User: My starting design is a nanobody against purine nucleoside phosphorylase from an Omnitrophica bacterium. How does it sit?

Target: MTLLQSDLLLQVPTVIHGFTTKREDLPDWGNVSLIQGDPSHALDNRAKNTTTLDIPPEHLTFSLQEHGTTIRRVSVADRGAGSDSPESSLPPADGLIANEPGLPLAIMVADCACILIAERNGQAVGAFHSGWRGTFENMAEAAVRSFQSLFGIPPVDLAAWISPMICGNCFEVGGDVWKKFEERWGRDHLLENPLRVNLPGLIGTQLVQAGIEPSNVENSGACTFEEENLFSHRRGETPNGRMMGFISIKK

Nanobody: EVQLVESGGGLVQPGGSLRLSCAASGFSIDLFDMYWVRQAPGKGLEWVSEIFWVNGYTKYPQSVRGRFTISRDNAKNTLYLQMNSLRPEDTAVYYCAKKRRARFLGEPRGLFDVRGQGTLVTVSS

Expert: Every structure and effect here is predicted; none is measured. Numbering runs sequentially along each chain.

In CDR1, Asp30 and the Leu31 backbone hydrogen-bond to target Asn198 and Asn219, respectively. In CDR2, Trp53 and Val54 cover a nonpolar patch formed by target Ile162, Gly204, Val208 and Val217. CDR3 pairs its backbone with target Leu3, Gln5 and Ser220, while its Arg101 and Arg103 form salt bridges with target Glu227 and Asp7.

User: What do Arg101Tyr and Phe104Val do to the nanobody?

Expert: Predicted affinity is far lower. The mutations remove the charge facing target Glu227 and the ring against target Met1 and Leu4. The mutant has no reliable placement, and neither change can be singled out.

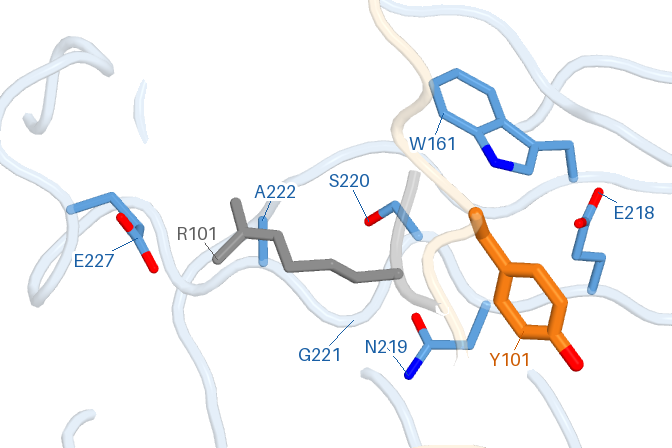
Arg101Tyr near target Glu227, with the old side chain gray, the new one orange and target residues blue. Dashes in these pictures mark polar contacts in a single prediction; the discussion ignores those that don't recur across predictions.

User: And Leu105Gln?

Expert: It scores level with the parent, the best design so far, which stays. The backbone bond to target Leu3 persists, and a hydrogen bond to target Thr52 may offset lost packing against target Leu53.

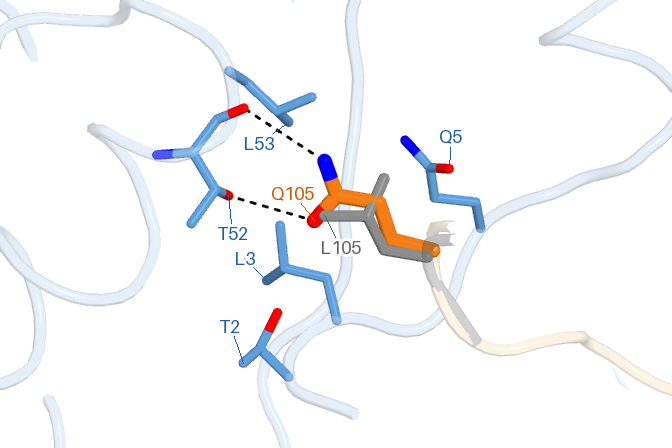
Leu105Gln beside target Leu3, Thr52 and Leu53.

User: What about Leu31Tyr in CDR1?

Expert: This is expected to enhance affinity, and the mutant becomes the parent. Leucine offers only a backbone bond to target Asn219. Tyrosine keeps it, lies against target Cys167, Asn198 and Pro200, and hydrogen-bonds to target Asn198 and the Gly168 backbone. A ring with a polar tip seems to suit this partly polar surface.

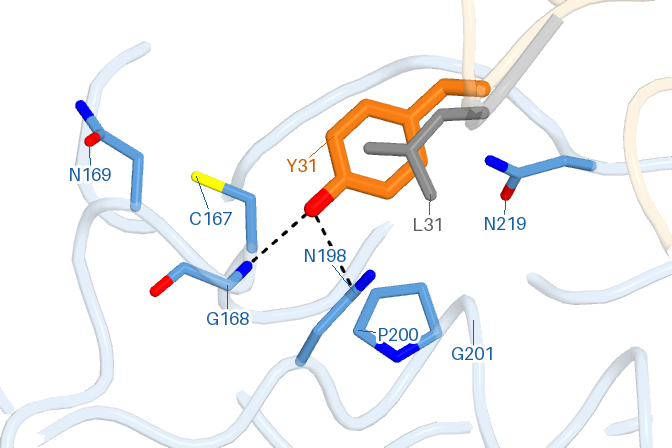
Leu31Tyr among target Cys167, Gly168, Asn198 and Pro200.

User: How do Phe52Gln and Val54Asn fare?

Expert: They score far below the parent. Binder Gln52 keeps target Ser215 but loses Pro214, and binder Asn54 only grazes the helix where valine meets target Gly204 and Val208. Polar amides probably suit this greasy patch poorly, though their separate effects are unknown.

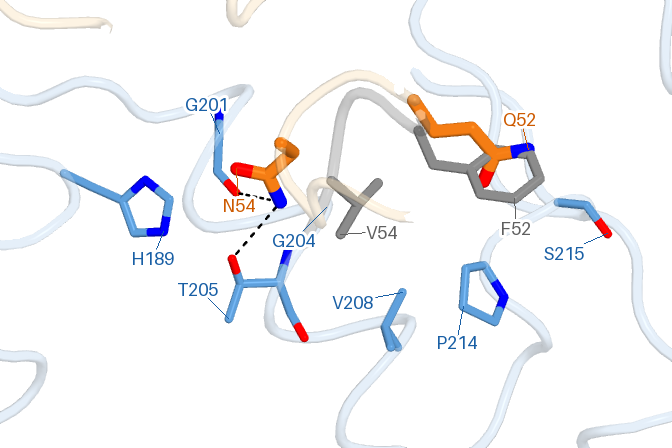
Phe52Gln and Val54Asn near target Gly204, Val208 and Pro214.

User: Arg101Lys with Phe104Asn?

Expert: Predicted affinity is essentially unchanged, so the parent stays. Lysine preserves the salt bridge to target Glu227. Asparagine trades contact with target Leu4 for target Met1 and a hydrogen bond to the Thr2 backbone.

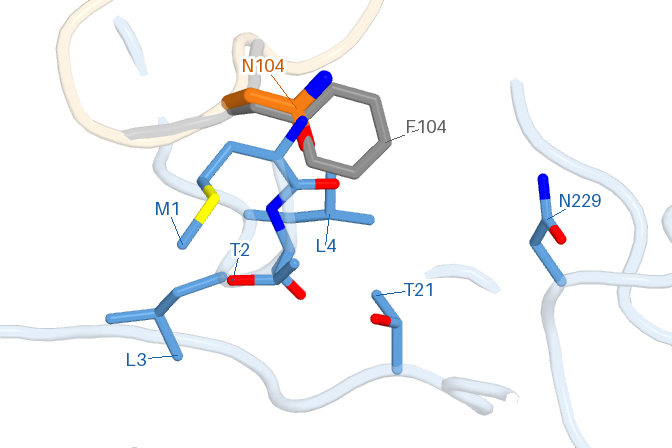
Phe104Asn beside target Met1, Thr2 and Leu4.

User: What if Tyr31Leu comes with Phe52Leu?

Expert: The mutant roughly ties with the parent and is not kept. Binder position 31 loses its ring contacts, while binder Leu52 and Val54 both meet target Pro214. Since Leu31 otherwise scores below Tyr31, Leu52 may be compensating.

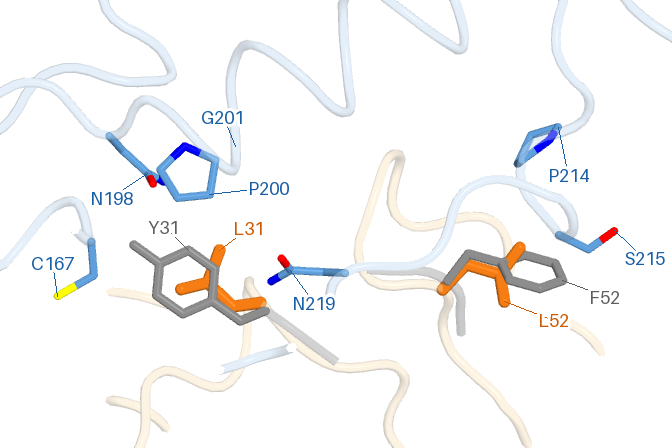
Tyr31Leu and Phe52Leu with target Asn198, Pro200 and Pro214.

User: What does Lys99Ile do?

Expert: It is expected to reduce affinity sharply. The parent's lysine rests against target Glu218, an acidic neighbor that plausibly favors it over a branched hydrocarbon. The mutant's position is too uncertain to assign new contacts.

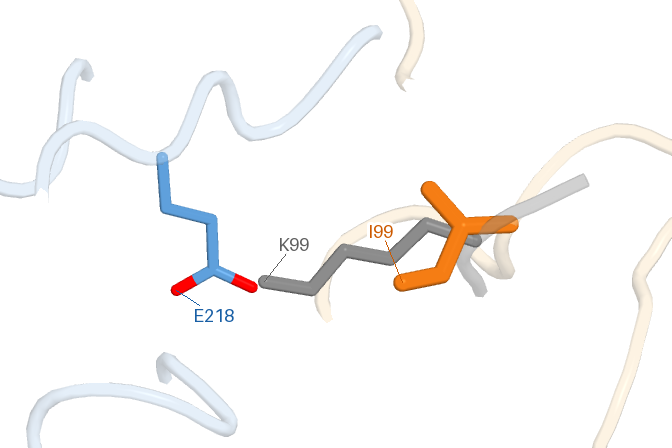
Lys99Ile next to target Glu218.

User: And Arg101Leu?

Expert: Predicted affinity is much lower. The salt bridge to target Glu227 gives way to simple packing against target Asn219. Leucine's side chain cannot hydrogen-bond, which probably matters in such polar surroundings.

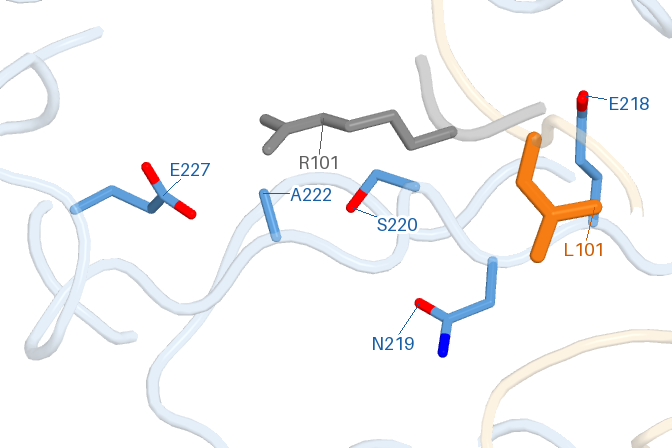
Arg101Leu near target Asn219 and Glu227.

User: How about Lys99Gly plus Phe104Gly?

Expert: This mutant falls far below the parent and has no dependable pose. The side chains touching target Glu218 and Leu4 are gone, and two glycines may also loosen CDR3.

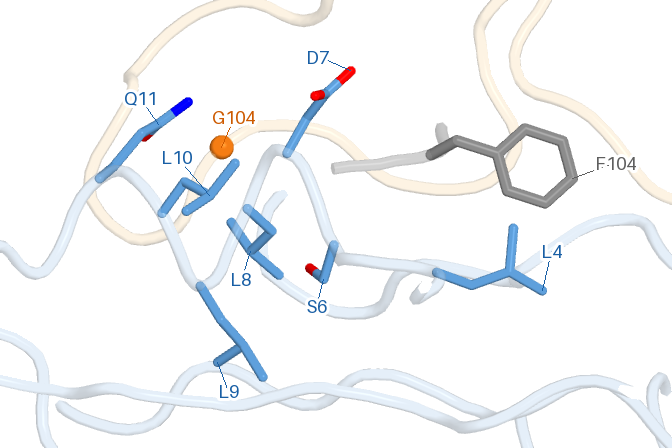
Phe104Gly, laid onto the parent's pose, near target Leu4, Ser6 and Asp7.

User: What happens with Tyr31Glu?

Expert: Predicted affinity is lower. Only the backbone bond to target Asn219 survives. Like leucine, glutamate misses the contacts with target Cys167, Asn198 and Pro200, suggesting that polarity alone cannot replace the ring.

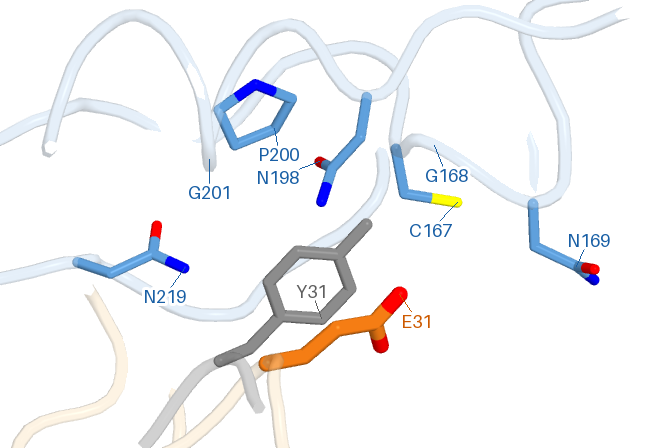
Tyr31Glu among target Cys167, Asn198 and Pro200.

User: And Phe104Trp?

Expert: It scores about the same, so phenylalanine stays. The larger ring reaches beyond target Leu4 to target Met1, Thr2, Leu3 and Thr21. The contacts do not explain why this brings no gain.

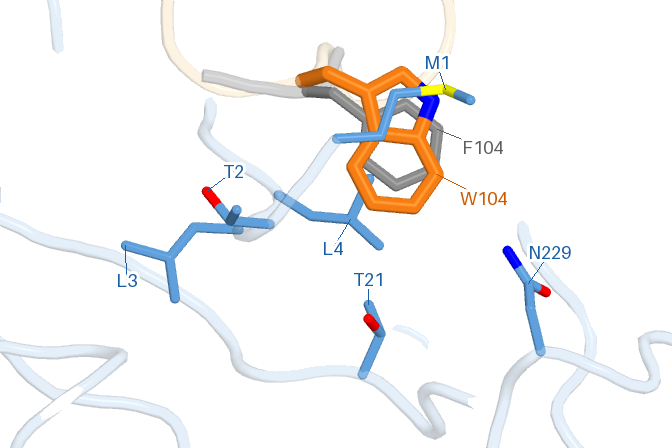
Phe104Trp beside target Met1, Leu4 and Thr21.

User: Phe32Ile together with Tyr57Asn?

Expert: The pair is expected to reduce affinity. Binder position 32 loses its packing against target Gly221, and position 57 its faint touch on target Pro214. The shorter side chains may lack reach, but either could be responsible.

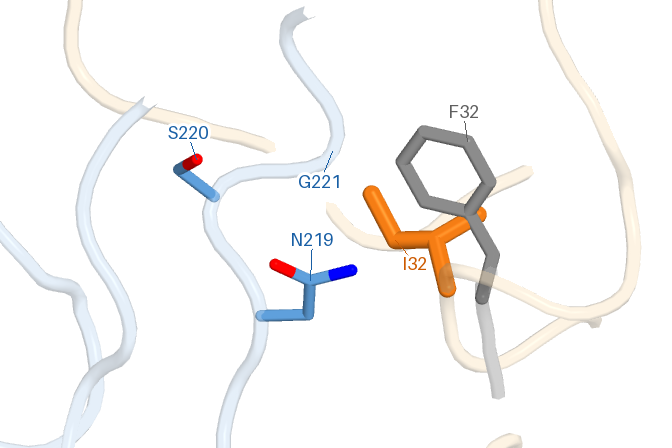
Phe32Ile near target Asn219, Ser220 and Gly221.

User: What about Arg109Lys?

Expert: Predicted affinity holds steady, and arginine stays. Both side chains are positive and merely brush target Leu10, so little changes at the interface.

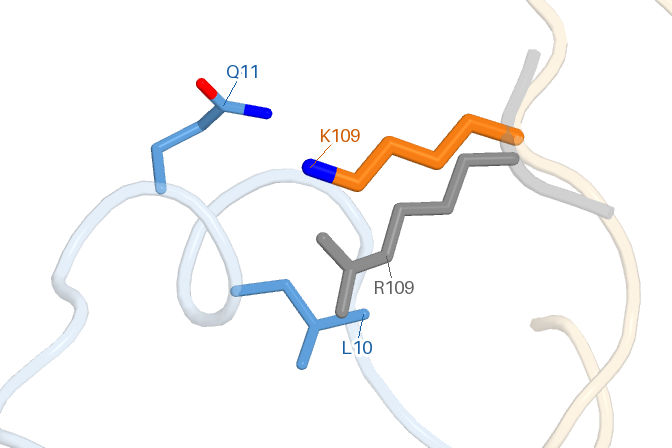
Arg109Lys beside target Leu10 and Gln11.

User: How do Val54Leu and Arg101Thr compare?

Expert: They score below the parent. Leucine touches the same patch as valine. Threonine gives up target Glu227 for hydrogen bonds with target Trp161, Asn219 and Ser220, while binder Ala102 loses its backbone bond to Ser220. These contacts do not reveal which mutation is costly.

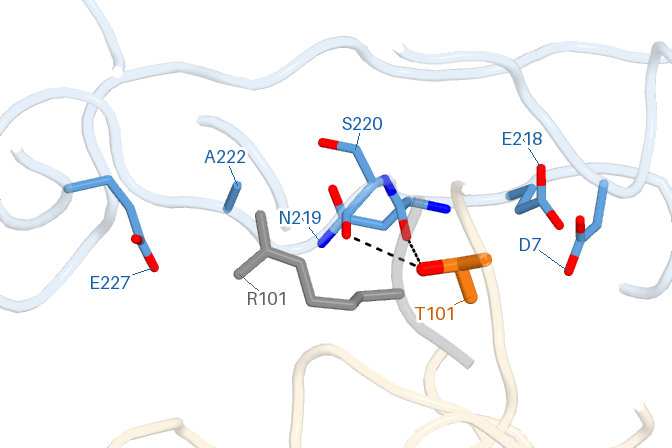
Arg101Thr near target Asn219, Ser220 and Glu227.

User: And Arg101Gln?

Expert: Predicted affinity is higher, making this the parent. The salt bridge to target Glu227 goes, but glutamine lies against target Glu218, hydrogen-bonds to the target Asn219 backbone, and bonds through its own backbone to target Trp161. That apparently outweighs the backbone bonds lost by binder Tyr31 and Ala102. Given leucine's result, polar bonding seems more important here than charge.

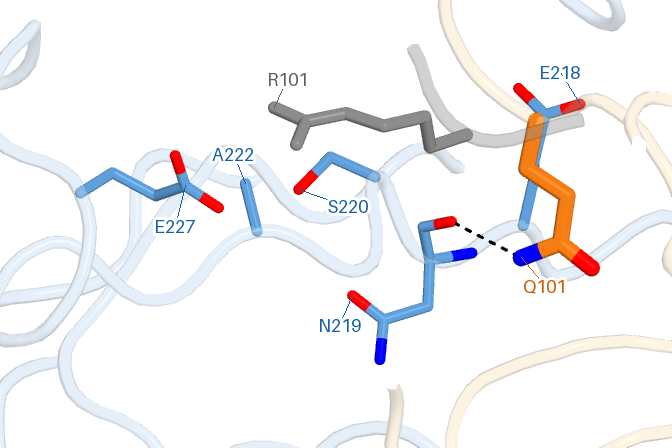
Arg101Gln near target Glu218, Asn219 and Glu227.

User: What about Phe52Leu with Arg103Leu?

Expert: The mutant scores above the parent and replaces it. Binder Leu52 keeps target Pro214 and Ser215, and binder Val54 and Asn55 join it on Pro214, although CDR2 loses packing against target Val217. Binder Leu103 retains the backbone bond to target Gln5 and rests against target Asp7, whose salt bridge passes to binder Arg109. Neither mutation can take sole credit.

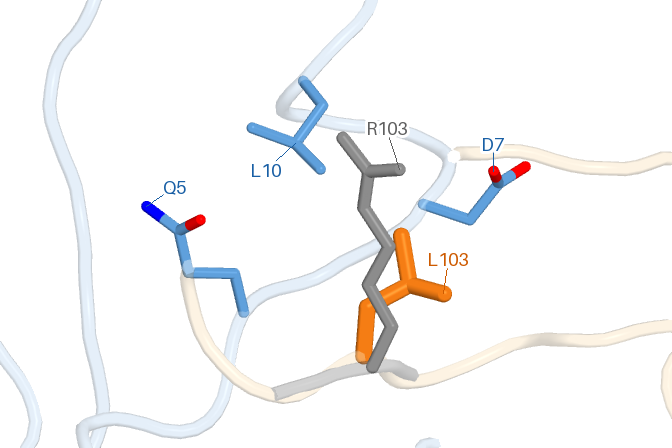
Arg103Leu beside target Gln5, Asp7 and Leu10.

User: Which design is best overall?

Expert: The one carrying Leu31Tyr, Phe52Leu, Arg101Gln and Arg103Leu. Its predicted affinity is far higher than the starting design's, and its interface is modelled with confidence.

Sequence: EVQLVESGGGLVQPGGSLRLSCAASGFSIDYFDMYWVRQAPGKGLEWVSEILWVNGYTKYPQSVRGRFTISRDNAKNTLYLQMNSLRPEDTAVYYCAKKRQALFLGEPRGLFDVRGQGTLVTVSS

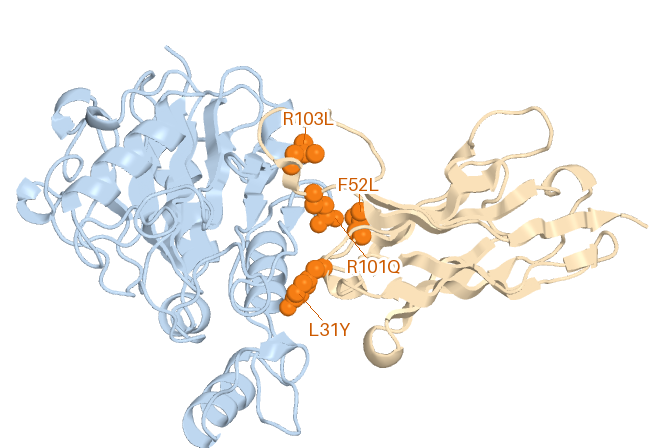
The whole final complex, with the target pale blue, the binder pale orange and side chains that differ from the start as orange spheres.

User: So what does this target want from a binder?

Expert: The predictions favor tyrosine at binder position 31, packing and hydrogen-bonding around target Asn198, and glutamine at 101, bonding to the strand at target Asn219. They favor nonpolar side chains in CDR2, with Leu52, Trp53 and Val54 covering the surface around target Gly204, Val208 and Pro214.

Binder positions 103 and 105 hold the target's N-terminal segment through their backbones and accept some side-chain variation, as does 104. An arginine pairs with target Asp7, from either binder position 103 or 109.

The predictions argue against leucine at binder position 101, glutamate at 31 and isoleucine in place of Lys99. On the less specific evidence of paired mutations, they also disfavor amides at 52 and 54, glycines at 99 and 104, and removing the rings at 32 and 57.